The target is a GntR family transcriptional regulator from Chloroflexota, possibly a single domain of it.

Target sequence: MTRNRQLDRLLPAHADNEPLFSKQGQIVAALARSLLERTPGERITRVHEYAARLDASVGTVQAGLQYLTSIGAVHLEARGRLGTYVVAIDYPLLWSIAMRRPLVGALPLIYSRRLSGLATAVRAQFDRLPIDLELRFIRGAGQRVRALTFQQCDWALLSRHAALQYPDIDVVVELGPETYMAQHVLILRDAATPGIQDGMRIGVDPSSADHTLIVHTTCRGREVKFIEIDYAEGLRLVMSGVIDGTIWSCEDVPSEITDLRIIPLSANDYPALVALGTAVMVVDKGNRSVAALLGAAIEMNELHLIQNEVLERRRTPSY

Starting minibinder sequence: DELEDALKKAVGDNYDGKIPIQIKTPDVEMIAARAKNKDGENVQFVAIREDGEITVNETILLN

Computed backbone of the complex, before any changes:
């Protein structure tokens, strides 16, 4: 029963665009979309207002609400003249009925075992739910946020530090320290150096605010020459001698490299590193339904367990 | 503000008021602007405030 016409526009199935979709099914989906905008304790739209809005009989609307209740998607409580109230919502089930398409998440390119473990953990969380999850891998936090804003994905993964740069998104789930990135290291060409020295050429990726911040703060008090690099080239450029050093991830230093100076960076010295290492799930600002869905889908202890199993090579990445 | 004034002073006459990179958190604030430095090189000027101290640096742009 596939009804998704385009991935680049993640809108619920339009009733007029699905010729096999019954009017009753269209009413149920519209009711589900309306109920997604509620939280437990809120009053729902009255049945006669739904009927007018959806150009349907009161009986058809009542049957639709009864169906959603009977399958456990919502629990409603009638309170007489006060109206009908939401007691509980099964957000994954209700969302799947309302939208009738995969939930789309935007992740960074997977270039570390830590990120592959995180993707595996997120996939496993959704495998137990009545929602299909689709993951897209998009380089750069700015491009992932743009995808949210243009409705090309439903949620995205960012570092907490990166998320603070974008006023038009909401952080929904914070996944904990070191879920996004491991400890940062300073890699230096001169294996005998005590550290950063005046006159060194230090690589900075000016398209990355996080990399720019860490490099400049790490080099505070030294007169170095900052030179533009692509972050992904950092290790190669140090090894080839084009630059004398840059910031790298400890997990991305091959064990075979013995001719560089590797200096771990401490969060005590660089407090921003905690936020850089913390993964967050974000949505477009005000997207309450996906926010509630993610809050219901992510079980934090299991997520961390699965990520650690991948990191420790006790679980094969699968996302 | 003091951070923008420091950036403006470093950039000089080429400062156009645009700040294409900005970080603002409780712990640190960073702003940046692109211009030519006094040696005629294309650079990204970076001004950072951390623990109440402001620094300004340059990154030489390769294209």
């Amino acid at each position: 029963m596939t009804r998704n016409r385009q991935l680049d526009r993640l809108l619920p199935a339009h009733a007029d665009n699905e010729p096999l979709f019954s009017k009753q099914g269209q009413i149920v989906a519209a009711l589900a979309r309306s109920l997604l905008e509620r939280t437990p304790g809120e009053r729902i739209t009255r049945v006669h207002e739904y009927a007018a809005r959806l150009d349907a009989s009161v009986g058809t609307v009542q049957a639709g609400l009864q169906y959603l209740t009977s399958i456990g998607a919502v629990h409603l409580e009638a309170r007489g003249r006060l109206g009908t109230y939401v007691v509980a919502i099964d957000y994954p089930l209700l969302w799947s009925i309302a939208m009738r398409r995969p939930l789309v998440g935007a992740l960074p390119l997977i270039y570390s075992r830590r990120l592959s473990g995180l993707a595996t953990a997120v996939r496993a969380q959704f495998d137990r739910l009545p929602i299909d999850l689709e993951l897209r891998f998009i380089r750069g936090a700015g491009q992932r946020v743009r995808a949210l804003t243009f409705q090309q994905c439903d949620w995205a993964l960012l570092s907490r530090h990166a998320a603070l740069q974008y006023p038009d998104i909401d952080v929904v789930v914070e996944l904990g320290p070191e879920t996004y990135m491991a400890q940062h290291v300073l890699i230096l060409r001169d294996a005998a150096t005590p550290g950063i020295q005046d006159g060194m050429r230090i690589g900075v990726d000016p398209s990355s605010a996080d990399h720019t911040l860490i490099v400049h703060t790490t080099c505070r008090g030294r007169e170095v020459k900052f030179i533009e690099i692509d972050y992904a080239e950092g290790l190669r450029l140090v090894m080839s001698g084009v630059i004398d050093g840059t910031i790298w991830s400890c997990e991305d230093v091959p064990s075979e490299i013995t001719d560089l100076r590797i200096i771990p960076l401490s969060a005590n010295d660089y407090p921003a590193l905690v936020a850089l290492g913390t993964a967050v799930m974000v949505v477009d600002k005000g997207n309450r339904s996906v926010a509630a869905l993610l809050g219901a889908a992510i079980e934090m202890n299991e997520l961390h367990l699965i990520q650690n199993e991948v990191l420790e090579r006790r679980r094969t990445p699968s996302y | 503000d003091e951070l923008e004034d420091a950036l403006k002073k470093a950039v000089g006459d080429n400062y156009d008021g645009k700040i294409p990179i900005q970080i603002k958190t409780p712990d640190v604030e960073m702003i940046a602007a692109r211009a030519k430095n006094k040696d005629g090189e294309n650079v990204q000027f970076v001004a950072i405030r951390e623990d109440g101290e402001i620094t300004v640096n340059e990154t030489i742009l390769l294209n």

All structures and effects here were computed, with each outcome decided by a prediction rather than an assay.

## Design 1: I23D/L61I

The starting binder served as the first reference, the running best on which replacements were made. Its Ile23, on the first strand, packed against the target's His161, Gln165, Ala209 and Leu213, while its loop residue Leu61 lay against target Pro206 and Glu228. With I23D/L61I, predicted binding was greatly reduced, and no reliable complex emerged. Aspartate is costly to strip of water and probably suited this partly hydrophobic patch poorly, although L61I may have contributed.

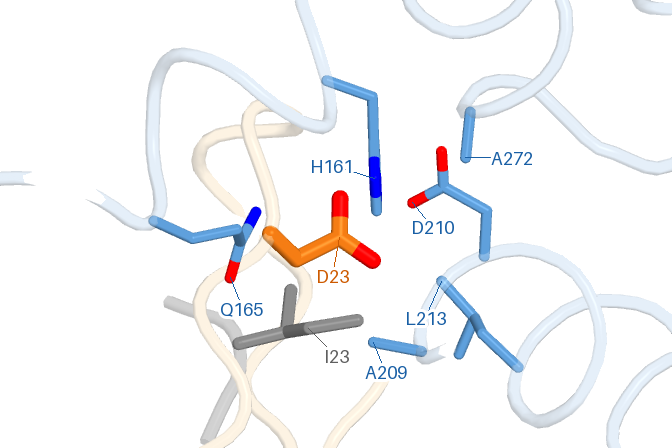
I23D laid onto the reference pose, with the old side chain gray, the new one orange and target residues, including His161, Ala209 and Leu213, blue. Only one of the repeated predictions is pictured each time, with dashes for its possible hydrogen bonds; the text counts only contacts that most of the models share.

## Design 2: I23M/E58R

Binder Ile23 became methionine, and Glu58, a fourth-strand residue that only grazed target Phe226, became arginine. The pair was predicted to be severely damaging, leaving the binder's placement uncertain. Methionine is hydrophobic but longer and more flexible than isoleucine, so shape may have mattered. The charge reversal at 58 could also have been responsible.

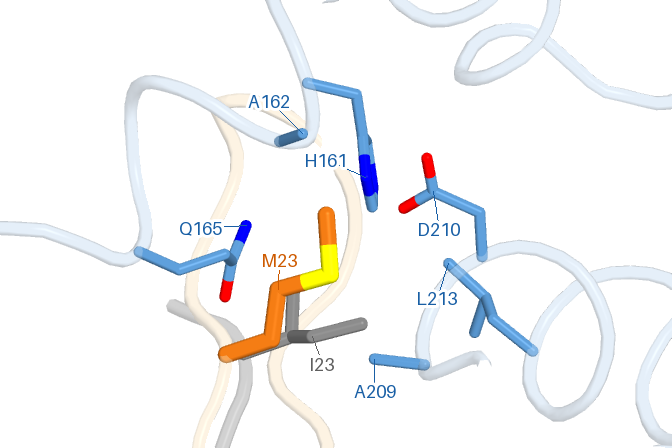
I23M on the reference pose, near target His161, Gln165, Ala209 and Leu213.

## Design 3: I23V/L62D

This design shortened binder Ile23 by one carbon and replaced Leu62, which packed against target Glu228 and hydrogen-bonded to it through the backbone. Predicted binding fell sharply, and the complex could not be modelled with confidence. Valine may have underfilled the space beside target Leu213, and aspartate at 62 would have brought a negative charge close to Glu228.

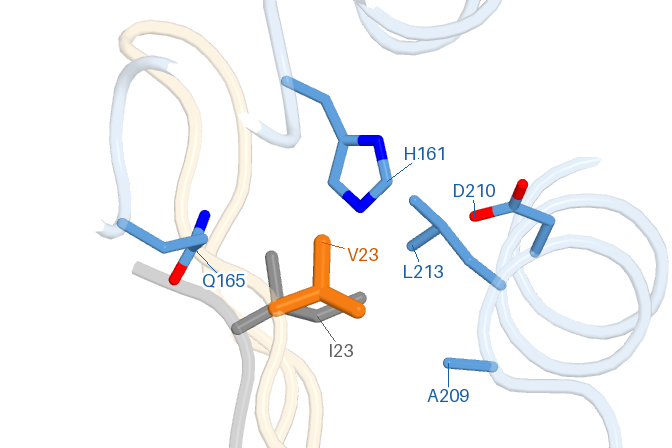
I23V among target His161, Gln165, Ala209 and Leu213.

## Design 4: I23A/M30Q/E50A/T59I

Besides Ile23, the binder residues replaced were Met30, which covered target Ala209, Thr212 and Leu213, and Glu50, which formed a salt bridge with target Arg220. Binder Thr59 also changed, having touched target Val204, Phe226 and Ile227 and hydrogen-bonded to His216. The combination was predicted to be very harmful and gave no dependable pose. It removed hydrophobic bulk, a charge and a hydroxyl at once, so no single cause could be identified.

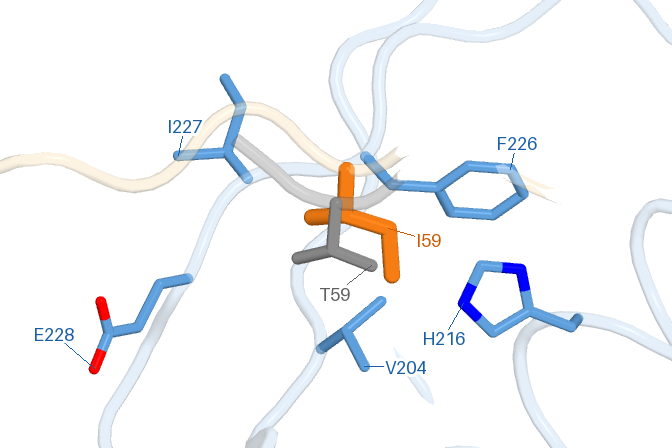
T59I on the reference pose, beside target Val204, His216 and Phe226.

## Design 5: I23D/I48V

Aspartate at binder position 23 was paired with a shortening of Ile48, a third-strand residue resting on target His216 and Thr217. Predicted binding was again greatly reduced, with no settled placement. I23D had now fared badly with two different, conservative partners, which pointed toward the aspartate without isolating it.

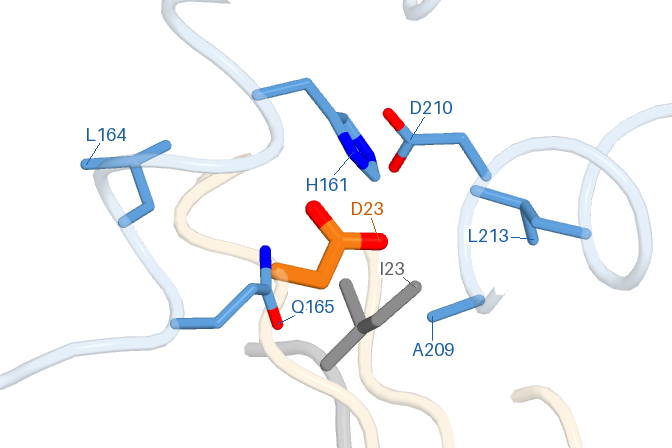
I23D on the reference pose, facing target His161, Leu164, Ala209 and Leu213.

## Design 6: I21Q/E58Y

Binder Ile21, on the first strand, packed only against target Ala209, and binder Glu58 brushed target Phe226. Replacing both was predicted to be advantageous, and this design became the reference.

Gln21 kept the Ala209 contact and added a hydrogen bond to the backbone of target Pro206. Tyr58 touched target His216 and Phe226 only lightly. Elsewhere, binder Ile23 lost target Gln165, and binder Asn57 lost His216. A longer, unbranched side chain at 21 plausibly reached the target's loop more easily, but the tyrosine may have shared in the gain.

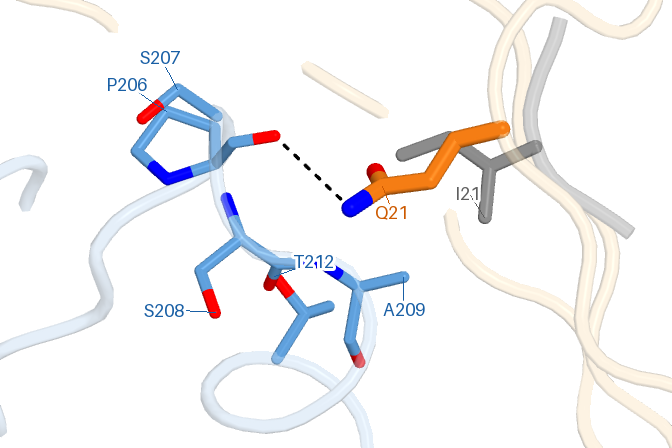
I21Q beside target Pro206, Ser207, Ser208 and Ala209.

## Design 7: A33I/V56T/N57S/Y58E

Binder Ala33 and Val56 had no persistent target contacts. On the fourth strand, Asn57 packed against target Phe226, and Tyr58 skimmed His216 and Phe226. With all four replaced, predicted binding was reduced.

Ser57 stayed against Phe226 and hydrogen-bonded to His216, Glu58 only grazed Phe226, and Ile33 and Thr56 made no lasting contact. These changes did not explain the decline, and they showed that an added hydrogen bond need not improve a design.

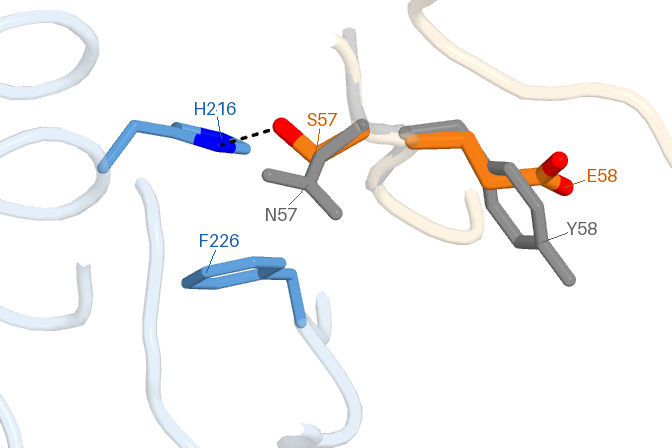
N57S and Y58E near target His216 and Phe226.

## Design 8: V56T/N57S

This design kept just two of those replacements, at binder Val56, which had no lasting target contact, and Asn57, which lay against target Phe226. The pair was predicted to be harmful.

Ser57 again bonded to target His216 and touched Phe226, while binder Val46 lost its packing against target Thr212. Threonine is close to valine in shape but more polar, so it might have disturbed the binder's own packing. The serine could not be ruled out.

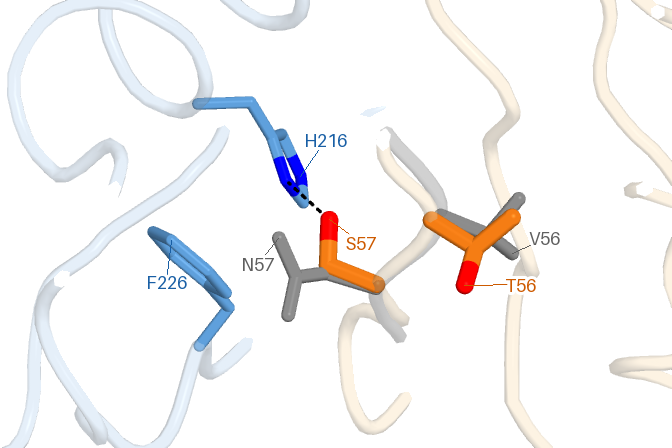
N57S and V56T, with target His216 and Phe226.

## Design 9: M30Q/E53K

Binder Met30, on the second strand, covered target Ala209, Thr212 and Leu213, and binder Glu53 formed a salt bridge with target Arg220. Their replacement was predicted to be severely damaging, and no trustworthy complex resulted. Glutamine would have put a polar amide on a largely nonpolar helix face, while lysine would have turned attraction to Arg220 into repulsion. Either could account for the loss.

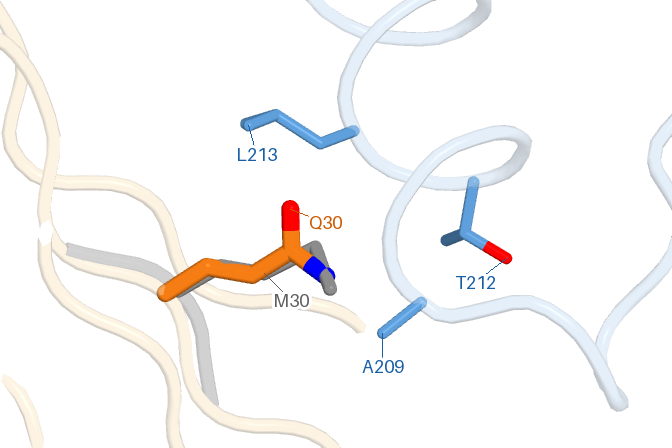
M30Q on the reference pose, over target Ala209, Thr212 and Leu213.

## Design 10: Q21M/V28I/R34L/N57S

In the reference, binder Gln21 bonded to the backbone of target Pro206 and touched Ala209. Binder Val28 packed against target Leu213, Arg34 grazed target Pro206, and Asn57 lay against target Phe226. Predicted binding was improved, and all four replacements were carried into the new reference.

Met21 gave up the hydrogen bond but spread across target Ser207, Ser208, Ala209 and Thr212. Ile28 kept Leu213 and reached target Ala272. Ser57 bonded to target His216, and Leu34 made no lasting contact. Binder Glu50 and Thr55 gained packing against target Arg220, whereas Thr59 lost its bond to His216, and Ile60 lost its contact with target Lys225 and its backbone bond to Phe226.

Broader packing at 21 and 28 was a likely source of the gain, though neither was tested alone. N57S had now appeared in both better and worse designs, so its own effect remained unclear.

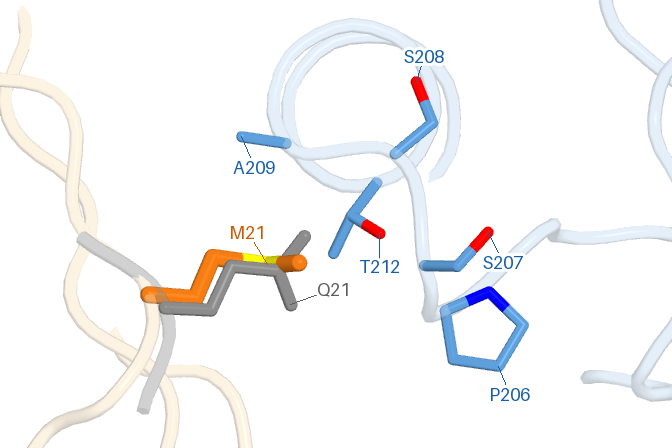
Q21M alongside target Ser207, Ser208, Ala209 and Thr212.

## Design 11: I23L/T25D/V46N/E50L

Binder Ile23 now packed against target Ala209 and Leu213, and Thr25 lightly touched target His161 and Leu276. Binder Val46 rested on target Thr212 and His216, and Glu50 both packed and paired with target Arg220. Replacing these was predicted to be very harmful.

Leu23 kept Leu213 but exchanged Ala209 for His161, and Asn46 only skimmed its former partners. Leu50 still touched Arg220 without a salt bridge, while Asp25 formed one with target Arg160. Binder Ile48 and Thr55 gained hydrogen bonds to Arg220, and Thr59 to His216, but Asp27 lost target Ala272 and Gln44 lost its bond to target Pro206. The new polar contacts apparently could not offset looser packing and the missing charge at 50.

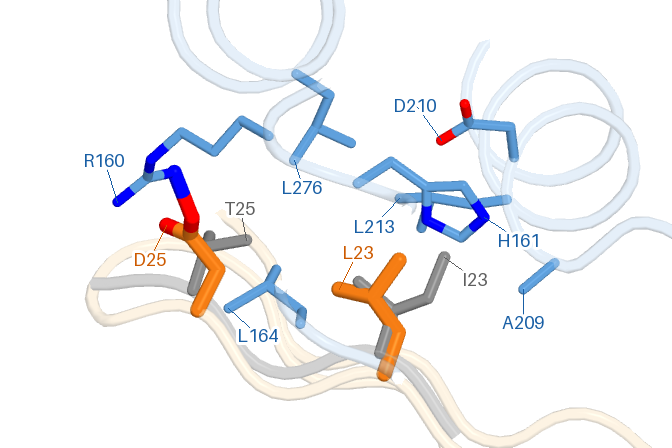
I23L and T25D near target Arg160, His161, Ala209 and Leu213.

## Design 12: M21Q/F45Y

Binder Met21, which lay across target Ser207, Ser208, Ala209 and Thr212, returned to glutamine. Binder Phe45, with no persistent target contact, became tyrosine. Predicted binding was reduced.

Gln21 bonded to the backbone of target Pro206 and Ser207 but packed only against Ala209. Tyr45 made no lasting contact, and binder Ile23 picked up target Asp210. Methionine's wider coverage seemed to be worth more than glutamine's hydrogen bonds, although Tyr45 could have affected the binder's fold.

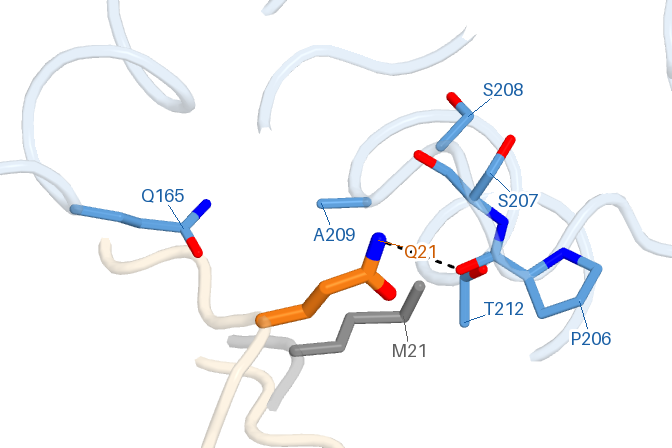
M21Q next to target Pro206, Ser207 and Ala209.

## Design 13: M21N/I23R/E50V/T59Y

Binder Met21 and Ile23 together covered the target from Ser207 to Ala209, plus Thr212 and Leu213. Binder Glu50 paired with target Arg220, and Thr59 packed against target Val204, Phe226 and Glu228. Their joint replacement was predicted to be severely damaging, with no credible pose. Polar residues at 21 and 23 probably weakened the packing, valine could not form the salt bridge, and tyrosine may have been too bulky at 59.

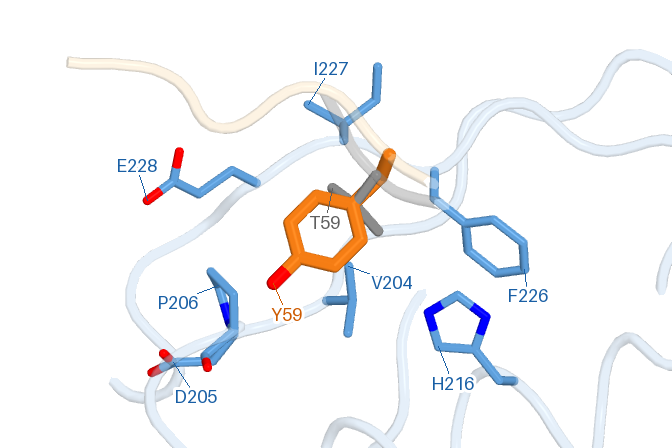
T59Y on the reference pose, near target Val204, His216, Phe226 and Glu228.

## Design 14: I28V/V46G/T59S/L61N

Binder Ile28 touched target Leu213 and Ala272, and Val46 touched Thr212 and His216. Binder Thr59 lay on the target's Val204, Phe226 and Glu228, and Leu61 on its Pro206 and Glu228. Predicted binding dropped steeply, and the binder's position became uncertain. Every replacement removed nonpolar surface, and glycine may also have destabilized the third strand. Valine at 28 had been compatible with earlier references, so it was unlikely to be the whole cause.

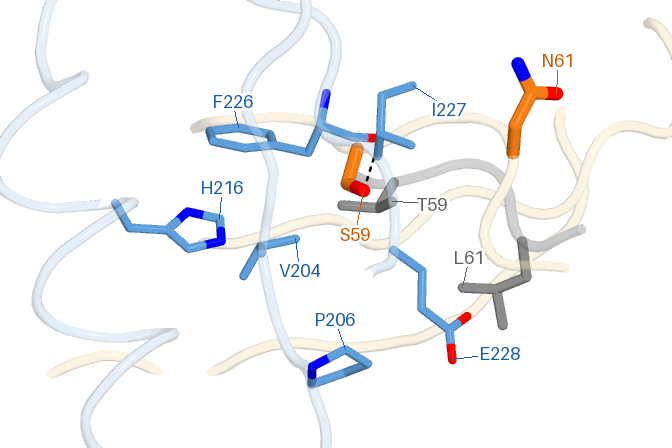
T59S and L61N near target Val204, Pro206, Phe226 and Glu228.

## Design 15: Y58E/L62F

Binder Tyr58 made glancing contact with target His216 and Phe226, and Leu62 hydrogen-bonded through its backbone to target Glu228. The two replacements were predicted to be harmful.

Glu58 and Phe62 preserved those contacts, and binder Thr59 regained its bond to His216, so the contacts offered no explanation. Tyrosine favors strands more than glutamate does and may have helped hold the binder's edge in shape, but L62F could also have mattered.

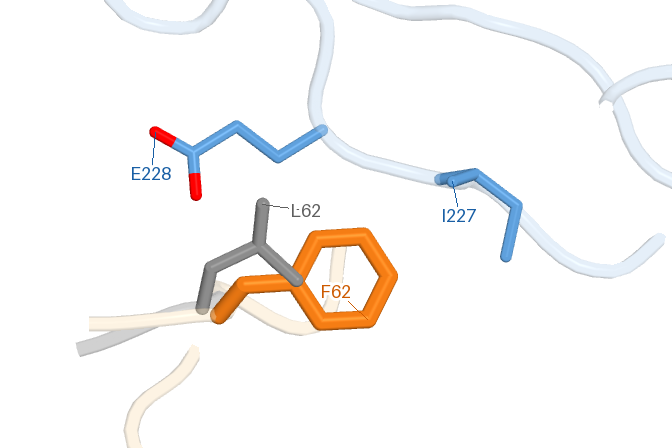
L62F beside target Ile227 and Glu228.

## Design 16: M21I/Y58E

This design restored the binder's starting residues in place of Met21, which spanned target Ser207, Ser208, Ala209 and Thr212, and Tyr58, which brushed His216 and Phe226. Predicted binding was greatly reduced.

Ile21 reached only Ala209, while Glu58 kept the light contacts. Binder Glu50 lost packing against target Arg220. Binder Ser57 gained packing and Ile60 a backbone bond with Phe226, and Thr59 bonded to His216. The decline exceeded that of Design 15, which shared Y58E, suggesting that the shorter reach at 21 was costly.

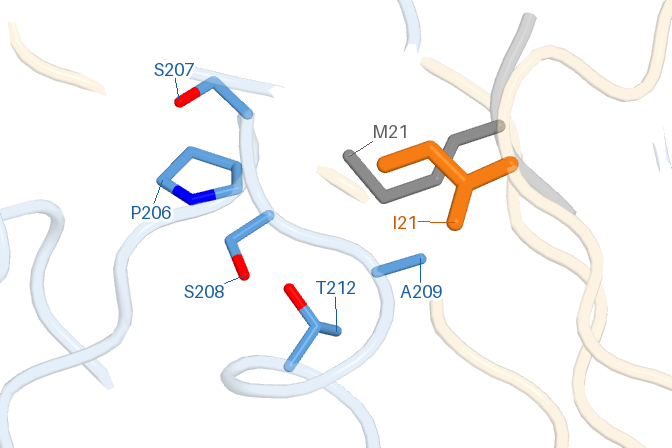
M21I near target Ser207, Ser208, Ala209 and Thr212.

## Design 17: P26E/I28S/I48H/L62R

Binder Pro26, in a loop, grazed target Arg160 and Leu164. Binder Ile28 packed against target Leu213 and Ala272, Ile48 against Leu213 and His216, and Leu62 made its backbone bond to target Glu228. The set was predicted to be very harmful, and no reliable complex formed in the model. Losing both isoleucines around Leu213 was a plausible cause, though removing proline may also have loosened the loop.

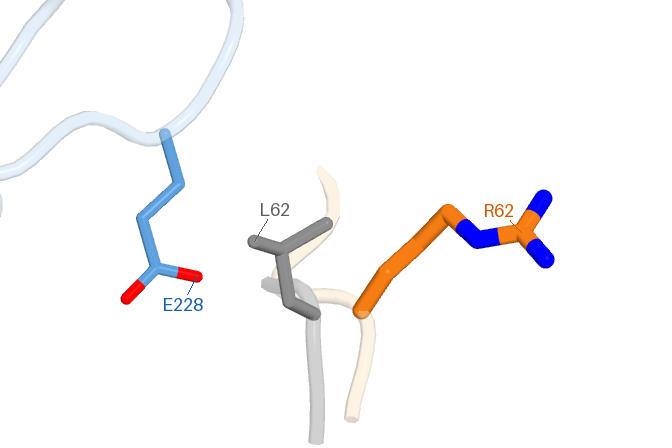
L62R on the reference pose, beside target Glu228.

## The best design and what the target favors

Design 10 remained the best, with a confidently modelled interface and predicted binding greatly improved over the start. It differed from the starting binder by I21M/V28I/R34L/N57S/E58Y.

Its sequence: DELEDALKKAVGDNYDGKIPMQIKTPDIEMIAALAKNKDGENVQFVAIREDGEITVSYTILLN

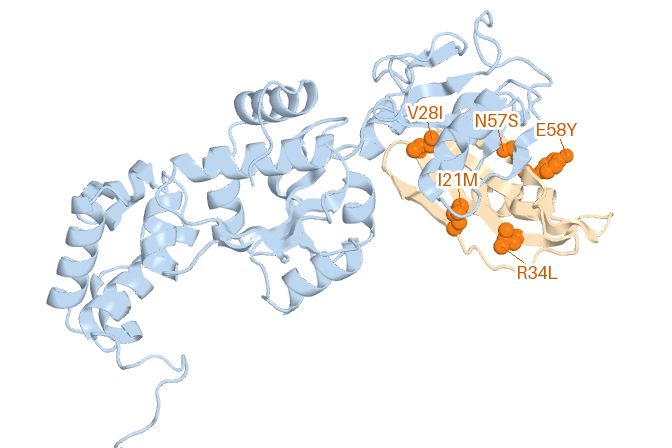
The whole final complex, with the target pale blue, the binder pale orange and side chains that differ from the start as orange spheres.

The predictions favored a hydrophobic sheet face laid over the target helix bearing Ala209, Thr212, Leu213 and His216, formed by binder Met21, Ile23, Ile28, Met30, Val46 and Ile48. At 21, long, flexible methionine appeared to do better than glutamine or isoleucine. At 23, every design that replaced isoleucine fared far worse, even with leucine, valine or methionine, although each carried other replacements too.

Around that core, the favored design kept acidic Glu50 beside target Arg220, compact Thr59 against Val204 and Phe226, and nonpolar Leu61 against Pro206 and Glu228. Binder Gln44 and the backbone of Leu62 supplied hydrogen bonds to Pro206 and Glu228, respectively. Tyrosine seemed preferable to glutamate at 58 despite its light contact, while the separate value of Leu34 and Ser57 was unresolved.

The predictions argued against shrinking the core side chains or making them polar, removing or reversing the negative charges near Arg220, and trading close packing for extra hydrogen bonds.